A binder for the putative thioesterase YiiD from Mucilaginibacter has a chemically mixed surface to deal with. The site lies across β-strands, a loop and part of a helix, where greasy side chains sit beside acids, a lysine and exposed backbone. Covering the grease sheds water favorably, but any polar group covered along with it needs a new partner.

The target sequence: MLVSARVLKWLLRFYPPLFFQRIWTVKICHDFTGITLKISKSVFNTNYNHSIFGGTIFSAADICYPVLFHQIFSNKGYSVAVWSRSAEIHFIKKITNKVVFSVNLSAEQIQEVEVQLNQSGKFIRYYPIVICNMIGEVCADLKCEVYIRDLTFTKPDSE

The starting minibinder, 65 residues long: SNELREKAIKQAYEQYGIPKEEVIDMMDNGDTKNTTDKYYVYKSPDGDLILVVDKETGQVVQVIQ

Backbone model:
Amino acid sequence: MLVSARVLKWLLRFYPPLFFQRIWTVKICHDFTGITLKISKSVFNTNYNHSIFGGTIFSAADICYPVLFHQIFSNKGYSVAVWSRSAEIHFIKKITNKVVFSVNLSAEQIQEVEVQLNQSGKFIRYYPIVICNMIGEVCADLKCEVYIRDLTFTKPDSE
Amino acid sequence: SNELREKAIKQAYEQYGIPKEEVIDMMDNGDTKNTTDKYYVYKSPDGDLILVVDKETGQVVQVIQ
Repeated sequence: MLVSARVLKWLLRFYPPLFFQRIWTVKICHDFTGITLKISKSVFNTNYNHSIFGGTIFSAADICYPVLFHQIFSNKGYSVAVWSRSAEIHFIKKITNKVVFSVNLSAEQIQEVEVQLNQSGKFIRYYPIVICNMIGEVCADLKCEVYIRDLTFTKPDSE
Repeated sequence: SNELREKAIKQAYEQYGIPKEEVIDMMDNGDTKNTTDKYYVYKSPDGDLILVVDKETGQVVQVIQ
């Protein structure tokens, strides 16, 4: 077990790439099955059109699944490497005020990863993120391709 | 379809703690003006809760409280 959800929340709050872009970790579920982020409008992340810079939106979204999976599988006793392999983002509507969004993982999604890690020591999948403004308009959608590798995996012998 | 609707209701209850009756009320009686070609967007009648569901998969992709 690397860190608690409370400790991780504060580590992400003070992590310079998130801090200086005004990306704030609102909460992390104690079992790491969910994270909630806020992006505040700021001179540090606003373009000339008074909208939040698209790179800031991507930065907030991109960290969510890797952080959750890393903590989930570390807490299960795995030694894992987790990162974003690729991502696709569509900017649908400009974001001109703060936004809050959550990313969650179901027990079924976690089990699917664990099964694959036990079989081949790696797992790759796209996961969705949808970001709305505070009145419920869809502003961005993402597909995040997450790569997970069990660093101690050895292929089972077959007889 | 009813299958995707039930999937979204179950997920909203299990992952977000929203009572199934409230989810059904949002879907039947809520404001849907923000629905897009890809996403249903349900706003509760009292305005306190927003649920976003992928039309093709039935997955709940965002909840705003």

None of these binders was made or tested, and all structures and binding effects are computed predictions. At each step, a script applied a few swaps to the incumbent, the best design so far. Every swap is in the binder, and every residue numbered 100 or above is the target's.

In the starting model, the binder's strands lay against target V130 and C132. Its loop residues N34 and K38 reached the target's I135–E137 loop and D141, respectively, while its first helix met N104 and S106.

## Step 1: Strands 1 and 3

Incorporating V41I and I64F was predicted to reduce affinity sharply. Binder V41 had only grazed target G136 and V138, while I64 rested on C132. The variant had no reliable pose. Both swaps added bulk, so crowding is one possible explanation.

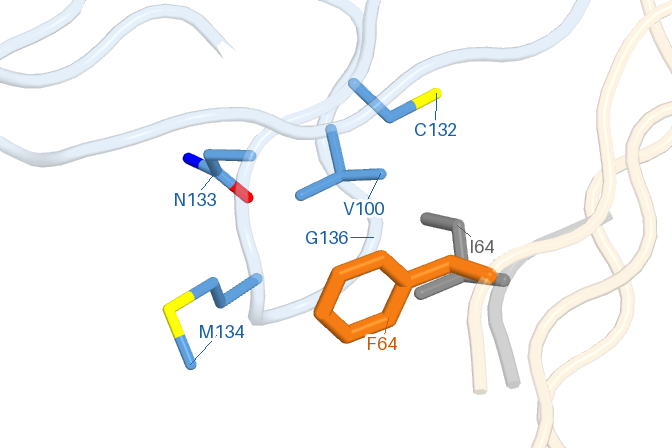
I64F near target V100, C132 and M134, with the old side chain in gray, the new in orange and target residues in blue. Dashes in these pictures mark polar contacts in a single prediction; only those that persist from model to model count as bonds in the text.

## Step 2: An amide and a ring

All told, the N34Q, Y39E variant was predicted to bind far more weakly. Binder N34 had hydrogen-bonded to the backbone of target I135, and Y39 had covered V130 and V138 while hydrogen-bonding to D141. No convincing pose emerged. Glutamate would plausibly suit neither the valines nor the acid.

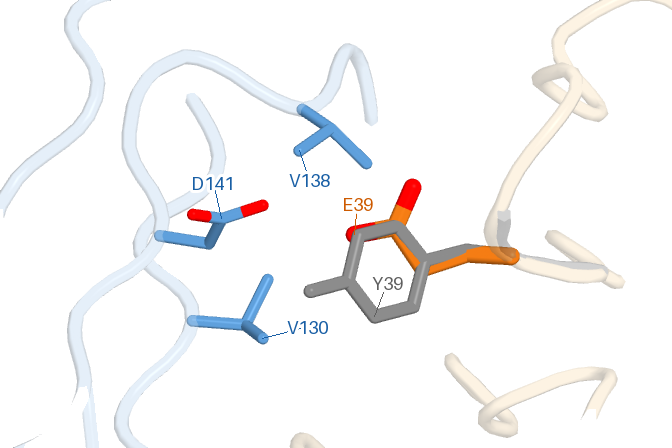
Y39E, laid onto the earlier design's pose, with target V130, V138 and D141.

## Step 3: Helix 1 and strand 2

Predicted affinity after Q15E and V52A stood below the incumbent's. Binder Q15 had leaned on target S106, which glutamate only brushed. Shrinking V52 removed a faint touch on V130. Small gains at I135 and C132 apparently did not compensate.

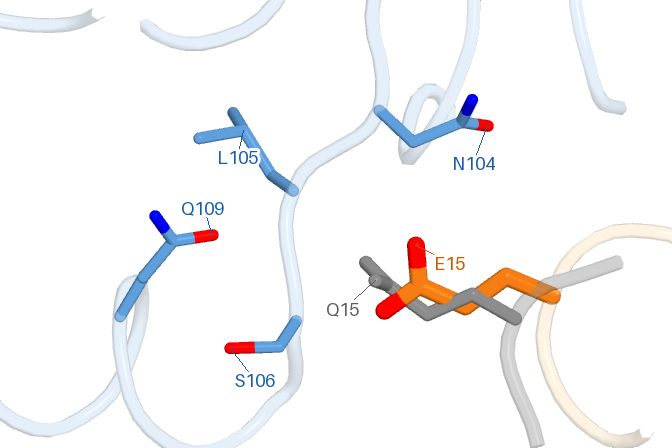
Q15E beside target N104, S106 and Q109.

## Step 4: Lysine and tryptophan

Versus the incumbent, the N34K, V61W variant was probably the weaker binder. K34 traded the backbone hydrogen bond for a salt bridge with target E137, and W61 reached beyond V130 to P128. However, binder Q62 lost its hold on F101 and the S102 backbone, and T36 left V138. The large ring may have disturbed the fit nearby.

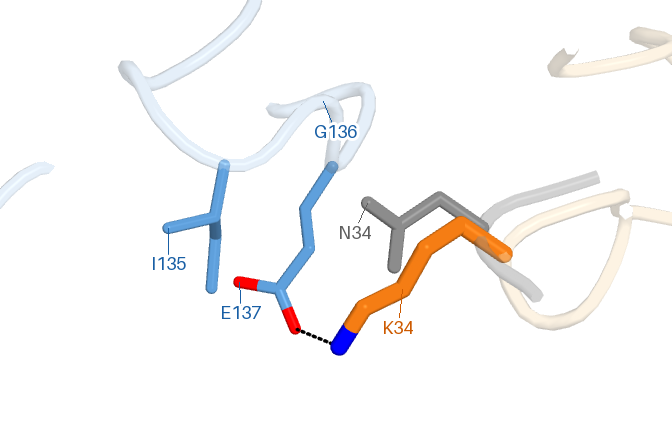
N34K beside target I135, G136 and E137.

## Step 5: Three polar positions

Incorporating N34Q, K38R and Q62E was expected to cut affinity drastically, and left no trustworthy pose. Binder K38 had paired with target D141, while Q62 had hydrogen-bonded to the backbone at S102 and V130. Glutamate lacks glutamine's hydrogen-bond donor, which may have mattered, though the three effects cannot be separated.

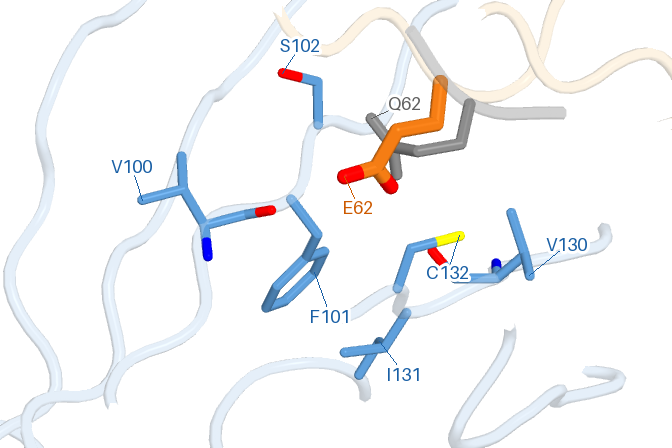
Q62E near target F101, S102, V130 and C132.

## Step 6: Two loop residues

All told, the K38R, Q59I variant bound more weakly in the prediction. R38 kept the salt bridge to target D141 and lay against K143, a like charge. I59, like the glutamine before it, made little contact. Elsewhere, binder Y39 slipped off V138 and Q62 lost its bond to the V130 backbone, perhaps the more costly changes.

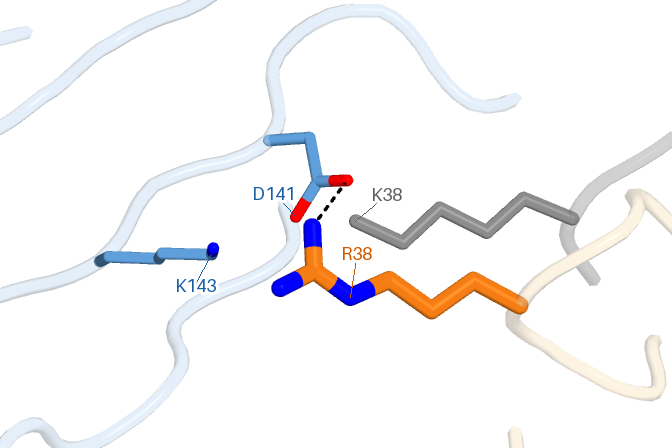
K38R with target D141 and K143.

## Step 7: A pair of aspartates

Computed affinity after N34D and Q59D fell below the incumbent's. D34 gave up asparagine's backbone hydrogen bond and put a negative charge near target E137, a likely source of repulsion. D59 lost even the light touch that glutamine had on Q109 and P128.

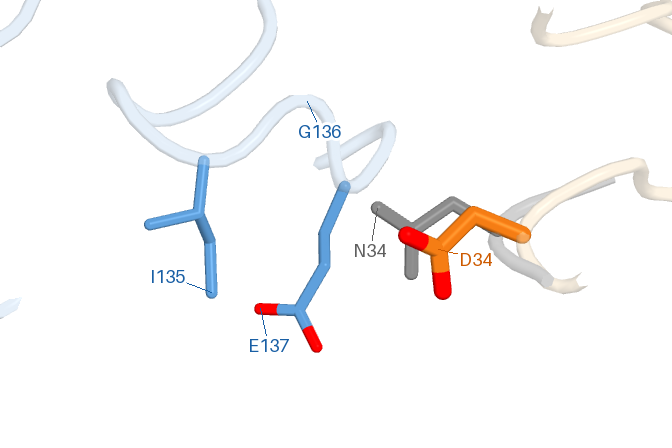
N34D next to target I135, G136 and E137.

## Step 8: Tyrosine and alanine

Versus the incumbent, the N34Y, Q62A variant was probably about as good a binder. Y34 lay across target I135, G136 and E137 without the old hydrogen bond, while A62 gave up glutamine's backbone bonds and its contact with F101. The ring's packing may have offset those losses, or the bonds may have been worth little. The starting design remained the incumbent.

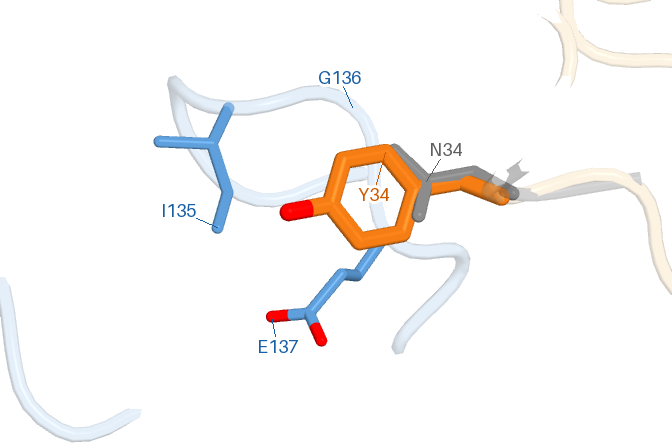
N34Y with target I135, G136 and E137.

## Step 9: Shorter side chains

Incorporating N34S and K38N lowered the predicted affinity. S34 only skimmed the target loop that asparagine had gripped, and N38 lost the salt bridge to D141. Binder Y39 also lost its contact with V138 and its bond to D141. A new bond from binder K43 to the I135 backbone was seemingly not enough.

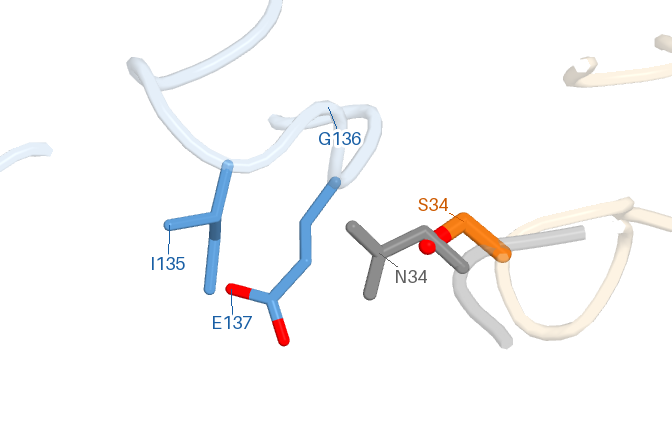
N34S near target I135, G136 and E137.

## Step 10: Positions 34 and 61

All told, the N34W, V61Q variant was modelled as binding much more weakly. W34 still covered target G136 and E137 but made no backbone bond, and Q61 stayed on V130. Placing a polar amide against that valine may have been costly, but the contacts do not explain so large a drop.

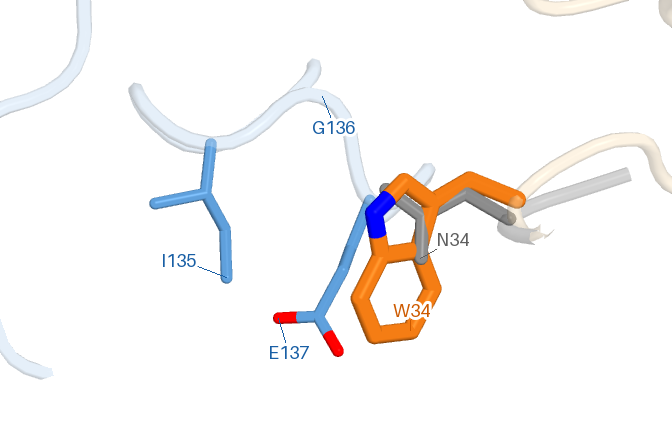
N34W alongside target I135, G136 and E137.

## Step 11: Removing polar groups

Expected affinity after Y16F and K38L stood below the incumbent's. F16 still touched target N104 but had no hydroxyl to bond with it, and L38 could not pair with D141. Binder Y39 lost its bond to D141 too, possibly leaving that acid short of partners. Contacts gained elsewhere, including a salt bridge from binder K7 to E108, did not rescue the design.

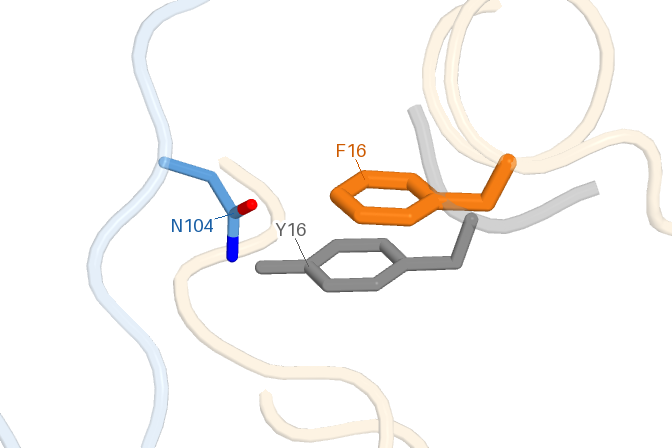
Y16F beside target N104.

## Step 12: Helix, strand and loop

Versus the incumbent, the Y16I, I50K, Q59E variant was likely the weaker binder. I16 lost tyrosine's hydrogen bond and most of its contact with target N104. K50 kept isoleucine's contact with G136, adding I135 and a bond to the M134 backbone, while E59 stayed peripheral. The loss at N104 may have outweighed the lysine's gains.

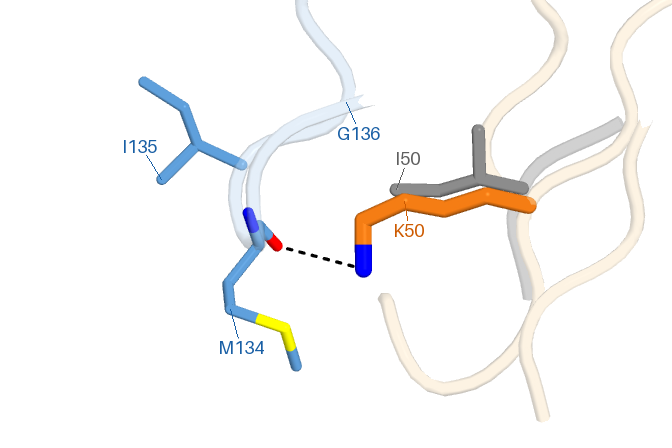
I50K with target M134, I135 and G136.

## Step 13: Positions 36, 59 and 64

Incorporating T36K, Q59S and I64V was computed to reduce affinity. Binder T36 had rested on target V138, but neither K36 nor S59 found a steady partner. V64 contacted M134 in place of C132. The unchanged binder N34 also lost its grip on the I135–E137 loop, suggesting that the effects spread to neighbors.

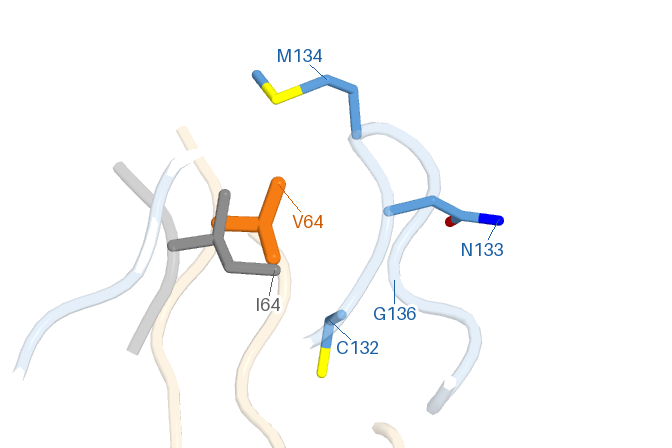
I64V near target C132, N133 and M134.

## Step 14: Amides and acids

All told, the N34E, Q59E, Q62N variant was predicted to bind far more weakly, with no dependable pose. E34 would have brought an acid toward target E137, and N62 may have been too short for the backbone groups that glutamine had reached. Without a pose, both ideas remain conjecture.

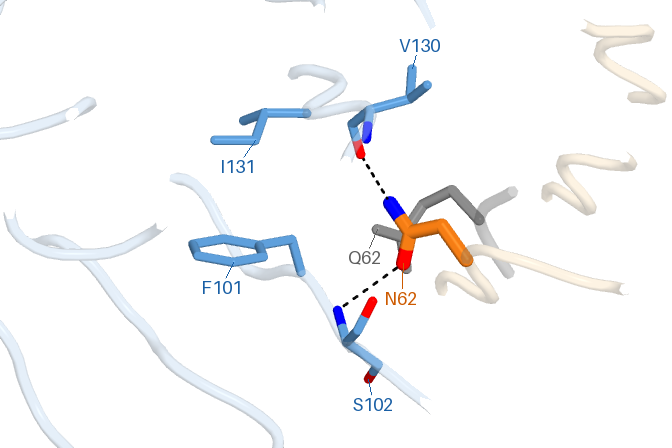
Q62N near target F101, S102 and V130.

## Step 15: Two leucines

Predicted affinity after N34L and V61L rose above the incumbent's. L34 lost the backbone bond but stayed against target G136 and E137. L61 extended valine's coverage from V130 to P128, as tryptophan had, but this time binder Q62 kept its bonds and also settled against V130. Binder I50 picked up I135. Better nonpolar packing plausibly explains the gain, and both leucines were carried forward.

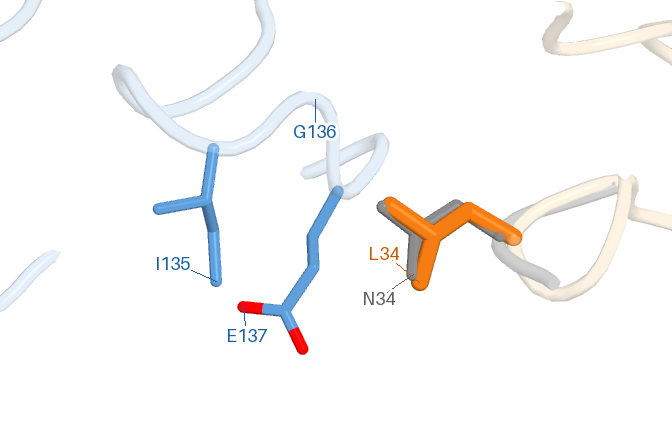
N34L beside target I135, G136 and E137.

## Step 16: Positions 38, 39 and 54

Versus the new incumbent, the K38R, Y39F, D54E variant was probably the stronger binder. R38 kept the salt bridge and lay against target D141 and K143. F39 gave up the hydroxyl's bond to D141 but retained the ring's packing, and E54 reached P128, where aspartate had made no steady contact. Binder V52 closed in on V130 and C132, and Q15 bonded to N104.

K38R had appeared in losing variants at steps 5 and 6, so any benefit from it seems to depend on context. All three swaps were kept.

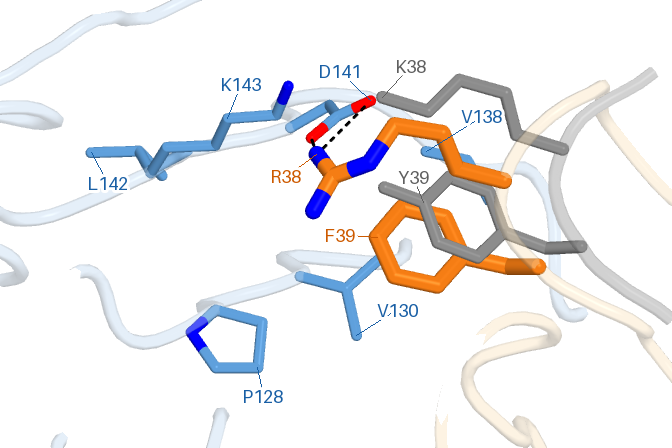
Y39F and K38R with target V130, V138, D141 and K143.

## Step 17: Histidine, arginine and glutamate

Incorporating F39H, K43R and Q59E was expected to reduce affinity. The smaller, more polar H39 lost target V138, while R43 simply preserved lysine's bond to the I135 backbone. In this incumbent, binder Q59 had hydrogen-bonded to Q109 and the N104 backbone, and glutamate kept neither bond. Those losses, with looser packing by R38, may have outweighed a new salt bridge from binder E54 to K143.

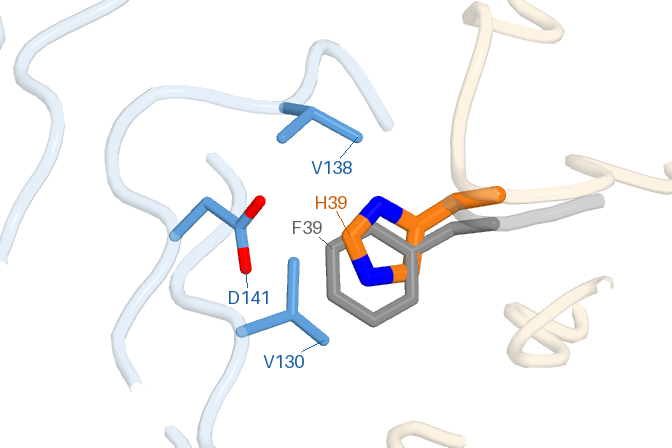
F39H with target V130, V138 and D141.

## Step 18: Positions 34 and 59

All told, the L34N, Q59R variant bound more strongly in the prediction. The restored N34 kept leucine's packing and hydrogen-bonded to the backbone of target I135 and G136. R59 traded glutamine's bonds for a hydrogen bond to S106, a salt bridge with E108 and packing against Q109. Either swap could account for the gain, which came although binder F39 left V138. This variant became the incumbent.

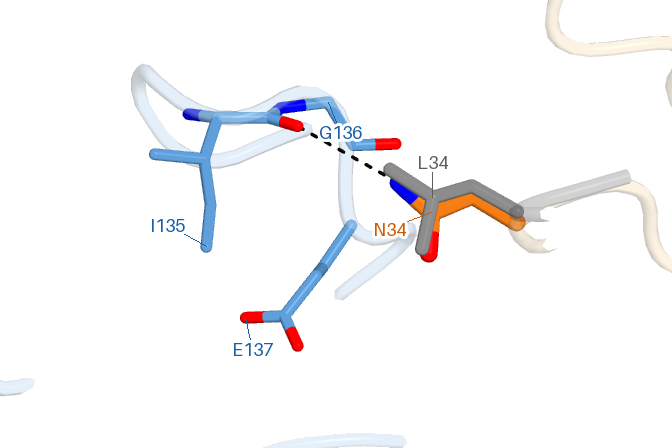
L34N with target I135, G136 and E137.

## Step 19: Positions 34, 38 and 39

Computed affinity after N34L, R38E and F39L stood far below the incumbent's, and no credible pose remained. The swaps removed N34's backbone bonds, the ring over target V130 and the positive partner for D141. Since leucine at 34 had been tolerated before, an acid facing D141 and the missing ring are the likelier causes.

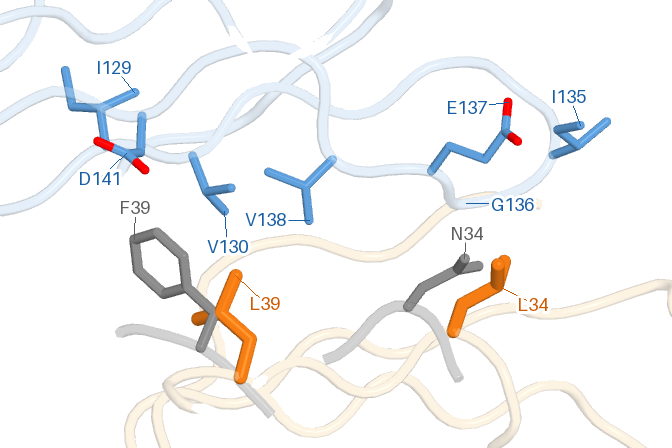
N34L and F39L near target V130, G136, E137 and D141.

## What this target asks of a binder

The best design overall came from step 18 and carried K38R, Y39F, D54E, Q59R and V61L. It had a confidently modelled interface and was predicted to bind far better than the start.

Its sequence: SNELREKAIKQAYEQYGIPKEEVIDMMDNGDTKNTTDRFYVYKSPDGDLILVVEKETGRVLQVIQ

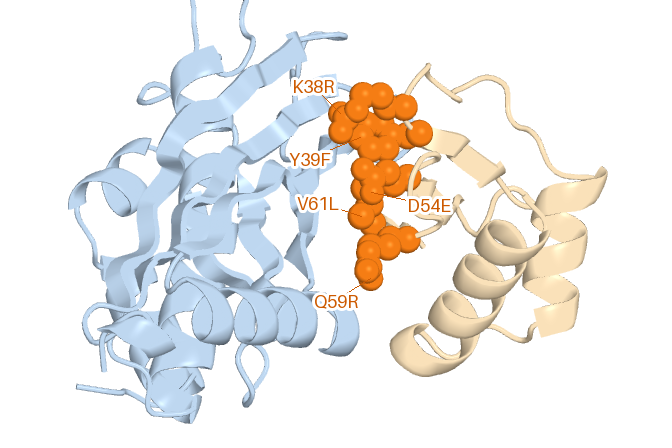
The final complex, with the target in pale blue, the binder in pale orange and side chains changed from the start as orange spheres.

Swaps always came in groups, so preferences at single positions are inferences. At the center, the predictions favor nonpolar cover for target V130 and P128, supplied by an aromatic ring at binder position 39, valine at 52 and leucine at 61, with E54 also reaching the proline. Isoleucines at binder positions 50 and 64 cover the target's M134–G136 stretch.

Around that center, they favor matched polar partners: a positive side chain at binder position 38 for target D141, arginine at 59 for E108 and S106, and glutamine at 15 for N104. Asparagine at 34 and glutamine at 62 suit the exposed target backbone, although designs without their hydrogen bonds could hold level or, in the case of 34, even improve.

The predictions argue against acids at binder positions 34, 38 and 39, near target E137 and D141, and at 59 and 62. Variants that lost the charge at 38, the ring at 39 or the tyrosine at 16, or that placed tryptophan or glutamine at 61, also fared worse. Above all, the predictions favor new contacts that leave the neighboring ones in place.